Target, a PAS domain-containing protein from Pseudobutyrivibrio (possibly a single domain of it): MGANEKKENSISINKLLTQALFKQYPLMILGNLTKNTYSFLTYKDFTSTKCDVAGTFDELIESGATTMHEMDRELFKNTFSRENLMHEYEMGKEKVEIRVIQEGDDGVLRRVEIVDYFVTDDDSDDVLVVSLNRNM

Starting design, an 87-residue minibinder: SRSPREIARDLLAEYREFLEKVEDEFDSSAFGSPESEAAFQDFLRDLRAIQPEIEELANSENPDMQSIILIFVKIYKAMVRFRERSR

A model of the two together, with the target as the first chain:
Amino acid sequence: MGANEKKENSISINKLLTQALFKQYPLMILGNLTKNTYSFLTYKDFTSTKCDVAGTFDELIESGATTMHEMDRELFKNTFSRENLMHEYEMGKEKVEIRVIQEGDDGVLRRVEIVDYFVTDDDSDDVLVVSLNRNM
Amino acid sequence: SRSPREIARDLLAEYREFLEKVEDEFDSSAFGSPESEAAFQDFLRDLRAIQPEIEELANSENPDMQSIILIFVKIYKAMVRFRERSR
């Protein structure tokens, strides 16, 4: 009871904050390519049930691939693999983007643009990305 | 689609509403210790410190998306610090 209550309170606060701020960006994910981690910054009520709100970056990409139309799965995995993103960062890219057909949490297939922006972190030399999805 | 300038202006309006909600949450909370109250106060201070950065972006003629996205990262880090101190 107590541990679940504390988790529910933390989740409720995060959900309130993300719902109040991020109406325009229903899904934003912070990735740390250096440490192989991710955390959701924002998510809609339709968040996929196939991954947690935090975990390893490699797990995120594998889970994300399962939501893609079968024709786009390898493109998505190869483009947003941690290895490829690190390479693109080293080449000086500001962002990496593709257009794919993806199933939303509501079960509807849509054409989406997925964009990862490389961001700087004042606190470390870690290579960070923030991933945005938007309907086309 | 919206320009970065439009996004920054929308973000400022949304952040003002968000900060009011956090302040209301603090005012309505029953804190079990001075430490937990202090953790929430530090959270509020961190959030208040972000607002001028958003204002600068909203007033910029040509804000970049990376600066706007970094705001969300700063908010997330403030939430993590608060959660870790609230345990």

The site combines a helical stretch of the target (L17, L21), the loop after it (F22, Q24, Y25) and a largely hydrophobic face of its strands (M28, L30, L41, Y117, V130, L132). The starting binder lays helix 3 across this surface, while helix 1 meets the target's helix and loop. Nothing here is measured in a lab: all structures are predicted, and every outcome is called from a computed assessment of the interface.

Mutations always refer to the binder. Each variant is built on and compared with the template, the best design up to that point.

## Variant 1

E14R/Q66F ranks worse than the starting design. On helix 1, R14 lies against target L16 and A20, where the glutamate made only glancing contact. On helix 3, F66 meets target Y117 and V119 but cannot make the glutamine's hydrogen bond to the backbone of target F118. The binder repositions, and its M65 and M79 leave target Y117 and L17, which may outweigh the new packing.

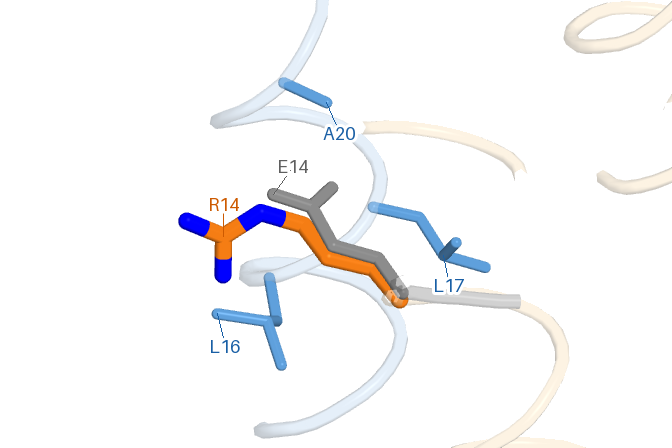
E14R beside target L16, L17 and A20, with the old binder laid onto the new pose; the old side chain is gray, the new one orange and target residues blue. Throughout, dashed lines are the polar contacts of just the one model drawn; the description keeps to bonds found in a majority of the models.

## Variant 2

F18D/M65I/Q66L/V73I also ranks worse, and the model cannot place it reliably. In the template, binder F18 covers target L17 and L21. An aspartate facing those leucines is a plausible cause, though the three helix 3 mutations may contribute.

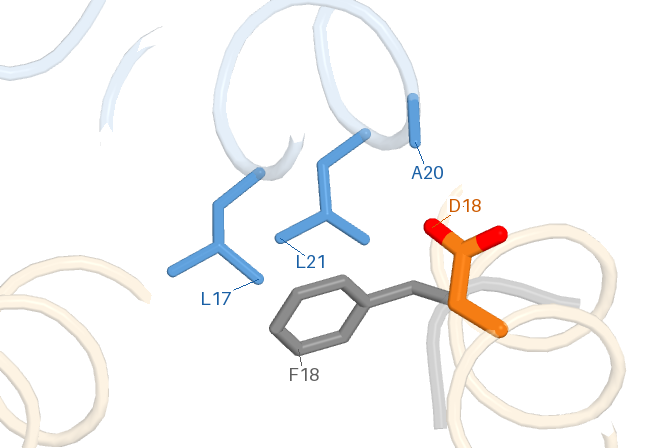
F18D near target L17, A20 and L21, with the variant laid onto the earlier design's pose.

## Variant 3

E14A/K21L/F72W/R83K ranks about level with the template, which is kept. W72 retains the phenylalanine's contacts with target F22 and M28 and extends to target L17, L21 and L41, with some movement of the binder. The other mutated positions make little or no contact. A larger ring appears to fit at 72, without a net gain in this combination.

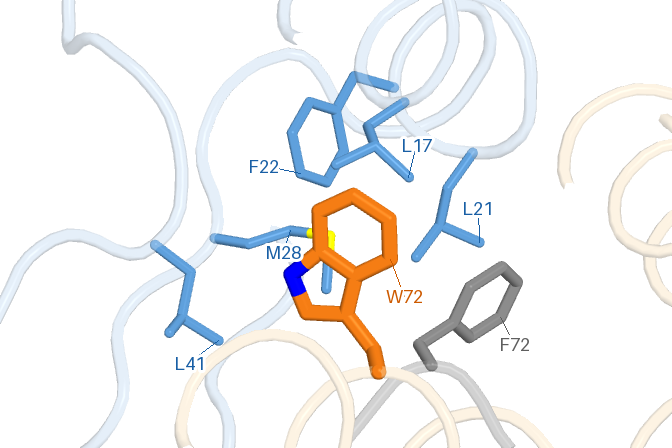
F72W among target L17, L21, F22, M28 and L41.

## Variant 4

The ranking is worse with R2Y/Q66E/Y76H/K77Y. Binder positions 2, 66 and 76 lose their hydrogen bonds to target Q24, F118 and S39, and Y77 trades a salt bridge with target D121 for contact with target L30. The smaller H76 reaches only target L41, while E66 brings a negative charge close to target E94. Any of these could account for the drop.

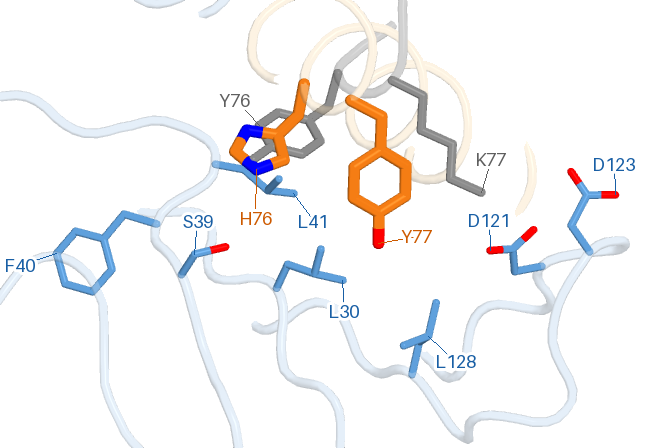
Y76H and K77Y with target L30, S39, F40, L41, D121, D123 and L128.

## Variant 5

R2Q/V22W/M65L/R83H ranks worse and yields no dependable complex. In the template, binder R2 hydrogen-bonds to target Q24 and binder M65 rests on target Y117, whereas V22 and R83 contribute little directly. The contacts do not single out a cause.

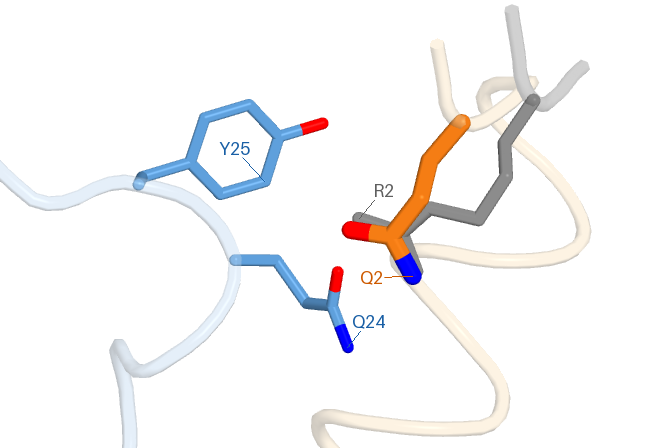
R2Q near target Q24 and Y25, with the variant laid onto the earlier design's pose.

## Variant 6

K21Y/V22M/Q66F/M79L comes out worse. The binder sits differently, with F66 only grazing target F118 in place of the hydrogen bond. L79 lacks the methionine's contact with target L17, and binder positions 21 and 22 still make no consistent contact. The likely cost is two helix 3 interactions given up for almost nothing.

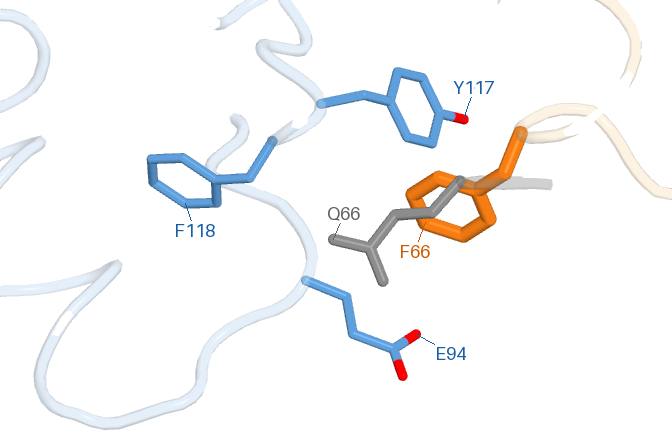
Q66F beside target E94, Y117 and F118.

## Variant 7

I7V/Y15E/Q66E/V73K ranks far worse, with no trustworthy placement. Judging from the template, E15 puts a charge where a ring lay against target L21, and K73 puts another near target L30 and V130. Burying charges against hydrophobic side chains is costly, and E66 may again be repelled by target E94.

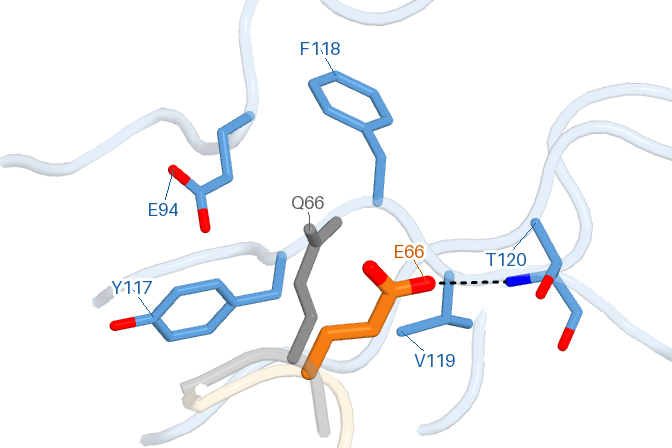
Q66E with target E94, Y117, F118, V119 and T120.

## Variant 8

I69M/F72Y ranks far better and becomes the template. Both positions are on helix 3. M69 meets the same target residues as the isoleucine, Y117, V130 and L132, and its flexible, unbranched chain may fit them more closely. Y72 keeps target F22 and M28 and adds target Y25. Binder L70 also comes against target D121. The gain belongs to the pair, since neither mutation is tested alone.

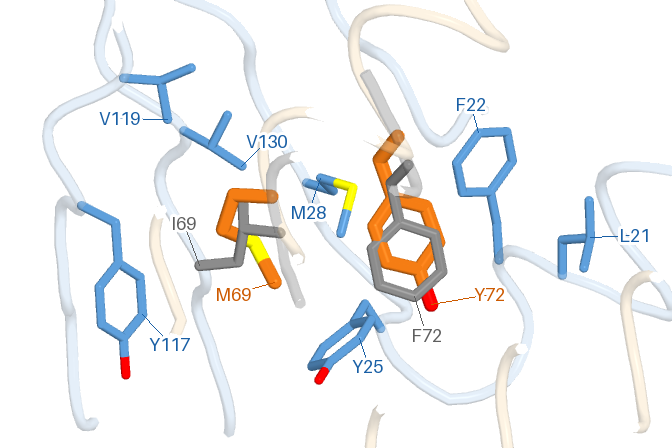
I69M and F72Y among target L21, F22, Y25, M28, Y117, V119 and V130.

## Variant 9

R2K/Y76W leaves the ranking essentially unchanged, so variant 8 stays the template. K2 only brushes target Q24. W76 covers target L30, S39 and L41 as the tyrosine does, but lacks its hydrogen bond to S39. Neither lost hydrogen bond seems essential here, perhaps because the large ring compensates.

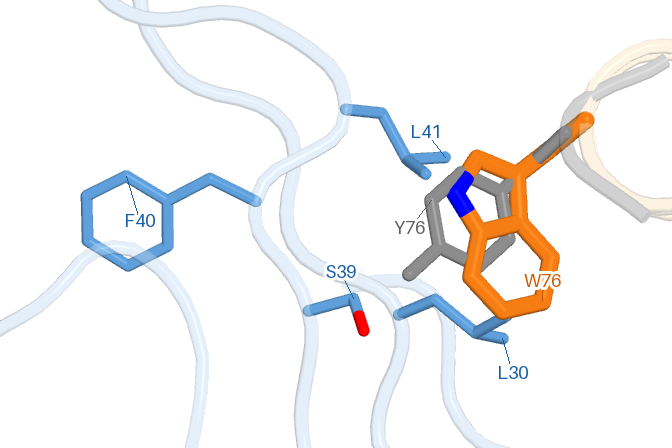
Y76W against target L30, S39, F40 and L41.

## Variant 10

F18Y/S29D/F31K/Y76F ranks worse. Y18 keeps target L21 but loses target L16 and L17, possibly because its hydroxyl suits those leucines poorly. F76 preserves the ring contacts without the bond to target S39, and the mutated loop residues lose their faint contacts. Binder F43 and M79 also leave target I13. Given variant 9, the missing hydrogen bond at 76 may not be the whole explanation.

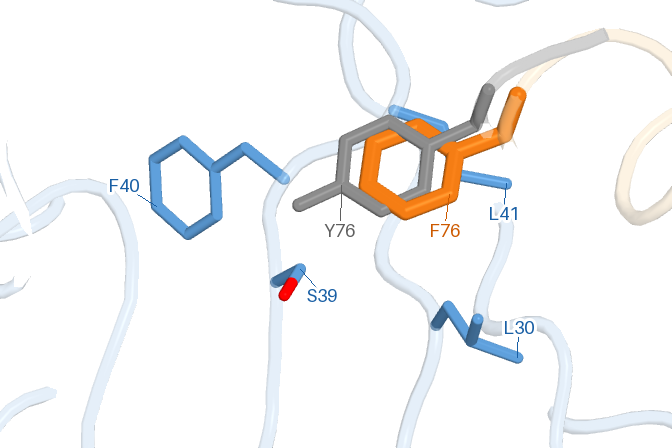
Y76F against target L30, S39, F40 and L41.

## Variant 11

With F40Y/F82Y, the ranking is about the same and the template stands. Y40, on helix 2, touches target I13 as the phenylalanine does, and Y82 makes firmer contact with target S10. This edge of the interface appears to accept added hydroxyls without rewarding them.

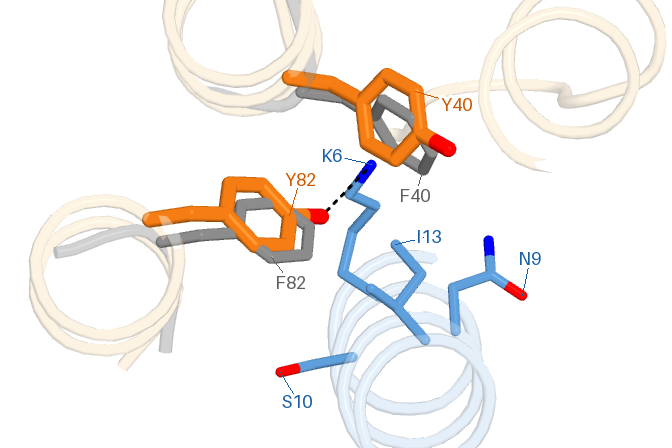
F40Y and F82Y near target K6, N9, S10 and I13.

## Variant 12

Q66N/M69W/Y72M/F82Q ranks far worse, and its docking is too uncertain to read. It replaces both residues introduced in variant 8. Tryptophan may be too bulky against target Y117, V130 and L132, and methionine offers no ring to target F22 and Y25. N66 also shortens a side chain that, in this template, hydrogen-bonds to the backbone of target E94.

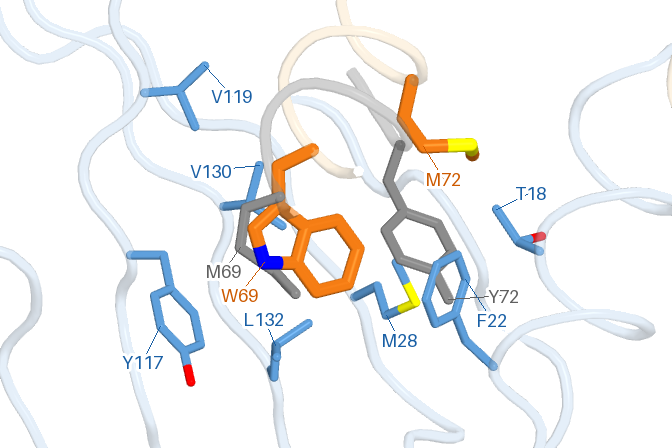
M69W and Y72M with target T18, F22, M28, Y117, V119, V130 and L132.

## Variant 13

E14D/F26Y/S28A/M79E ranks better and is carried forward, on top of I69M/F72Y. D14 exchanges a hydrogen bond to target Q24 for a salt bridge with target K23. E79 gives up target I13 but stays against target L17 and hydrogen-bonds to target N14. Binder Y26 and A28 have no persistent target contact. Elsewhere, binder F18 gains target A20, binder E25 bonds to target S12, and binder F82 settles against target I13. Better polar pairing around the target's helix is a plausible reason, though no mutation is isolated.

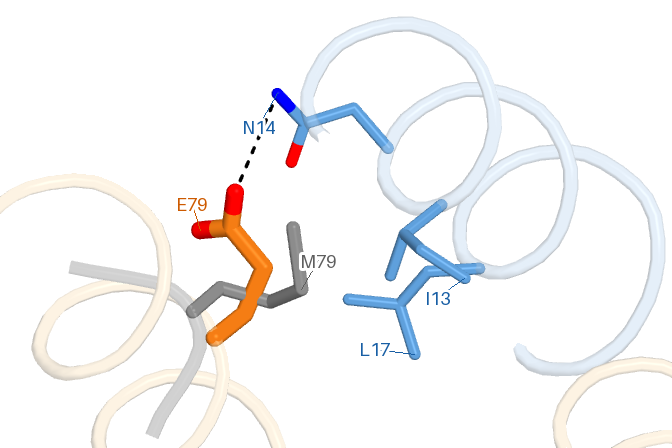
M79E beside target I13, N14 and L17.

## Variant 14

R2I/D14E/F18P/Y72G ranks far worse than the new template. E14 keeps the salt bridge with target K23, but I2 cannot hydrogen-bond to target Q24. P18 loses target A20 and L21, and G72 leaves almost nothing against target F22, Y25 and M28. The binder moves, and its Y15 leaves target L21. Removing two central rings probably does most of the harm, particularly as proline and glycine both tend to destabilize helices.

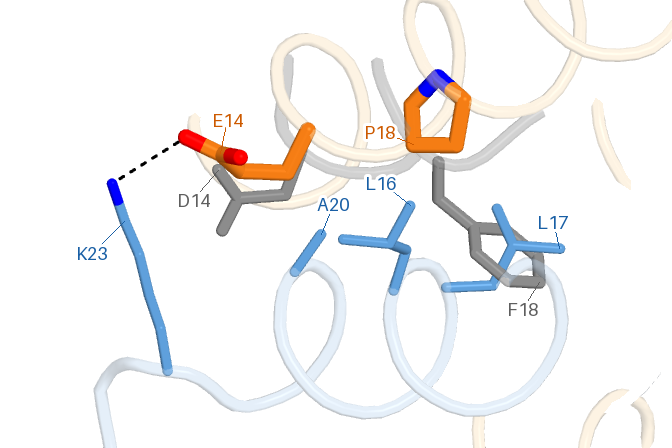
F18P and D14E near target L16, L17, A20 and K23, with the old binder laid onto the new pose.

## Variant 15

I7A/L11F/Y72F/Y76V also ranks far worse. A7 remains marginal, F11 gains contact with target L21, and F72 touches the same target residues as the tyrosine. The clearest loss is at V76, which reaches target L41 but no longer L30 or S39, suggesting that valine is too small. Binder E25 also loses target S12 and I13.

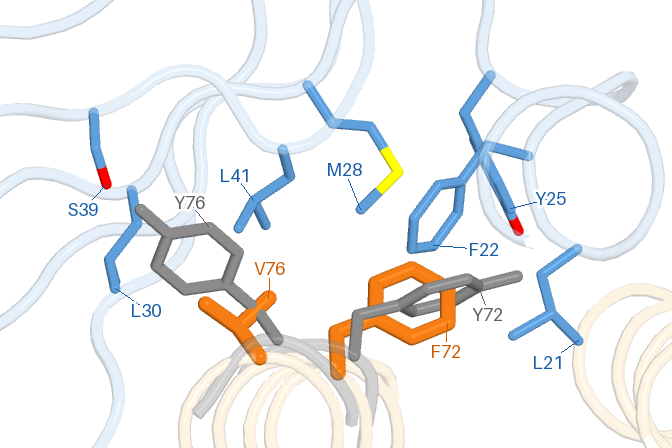
Y72F and Y76V with target L21, F22, Y25, M28, L30, S39 and L41.

## Variant 16

For F40I/Q66W/I75V/Y76L, the ranking is far worse. V75 keeps target L17 and L21, but I40 loses target I13. W66 trades the bond to target F118 for contact with target V119, D121 and L128, and L76 leaves target L30, S39 and L41 for F22. The binder is displaced, and new contacts at its N-terminus apparently do not make up for these losses.

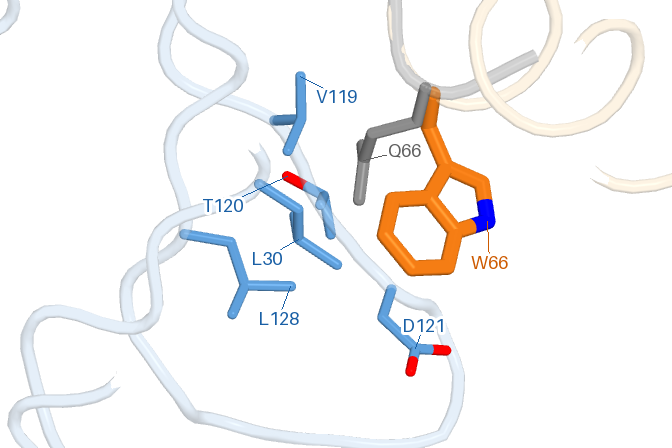
Q66W near target L30, V119, T120, D121 and L128, with the old binder laid onto the new pose.

## What the target wants

The best design is variant 13, which carries E14D/F26Y/S28A/I69M/F72Y/M79E. It ranks far better than the start and has a confidently predicted interface.

Final design: SRSPREIARDLLADYREFLEKVEDEYDASAFGSPESEAAFQDFLRDLRAIQPEIEELANSENPDMQSIMLIYVKIYKAEVRFRERSR

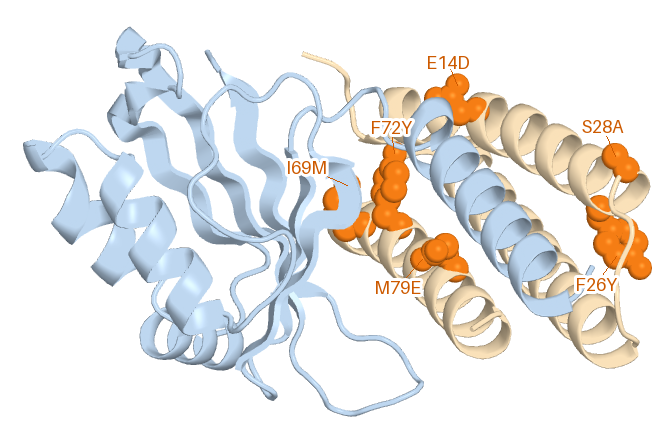
The whole final complex, with the target pale blue, the binder pale orange and side chains that differ from the start as orange spheres.

The predictions favor a hydrophobic core carried by binder helix 3. They prefer methionine at 69, against target Y117, V130 and L132, together with tyrosine at 72, against target F22, Y25 and M28. Position 76 appears to need a large aromatic over target L30, S39 and L41, either tyrosine or tryptophan. Binder Y15, F18 and I75 cover the hydrophobic face of the target's helix around L17 and L21.

Around that core, the predictions favor matched polar partners: binder D14 with target K23, binder E79 with target N14, and binder K77 with target D121 and D123. Binder Q66, bonded to the backbone of target F118, is worth keeping, as every variant that replaces it ranks worse or far worse.

The predictions disfavor charges at binder 15, 18 and 73, an acid at 66 beside target E94, tryptophan at 69, and loss of the rings at 18, 72 or 76. Every variant combines mutations, so these preferences are inferences about individual positions.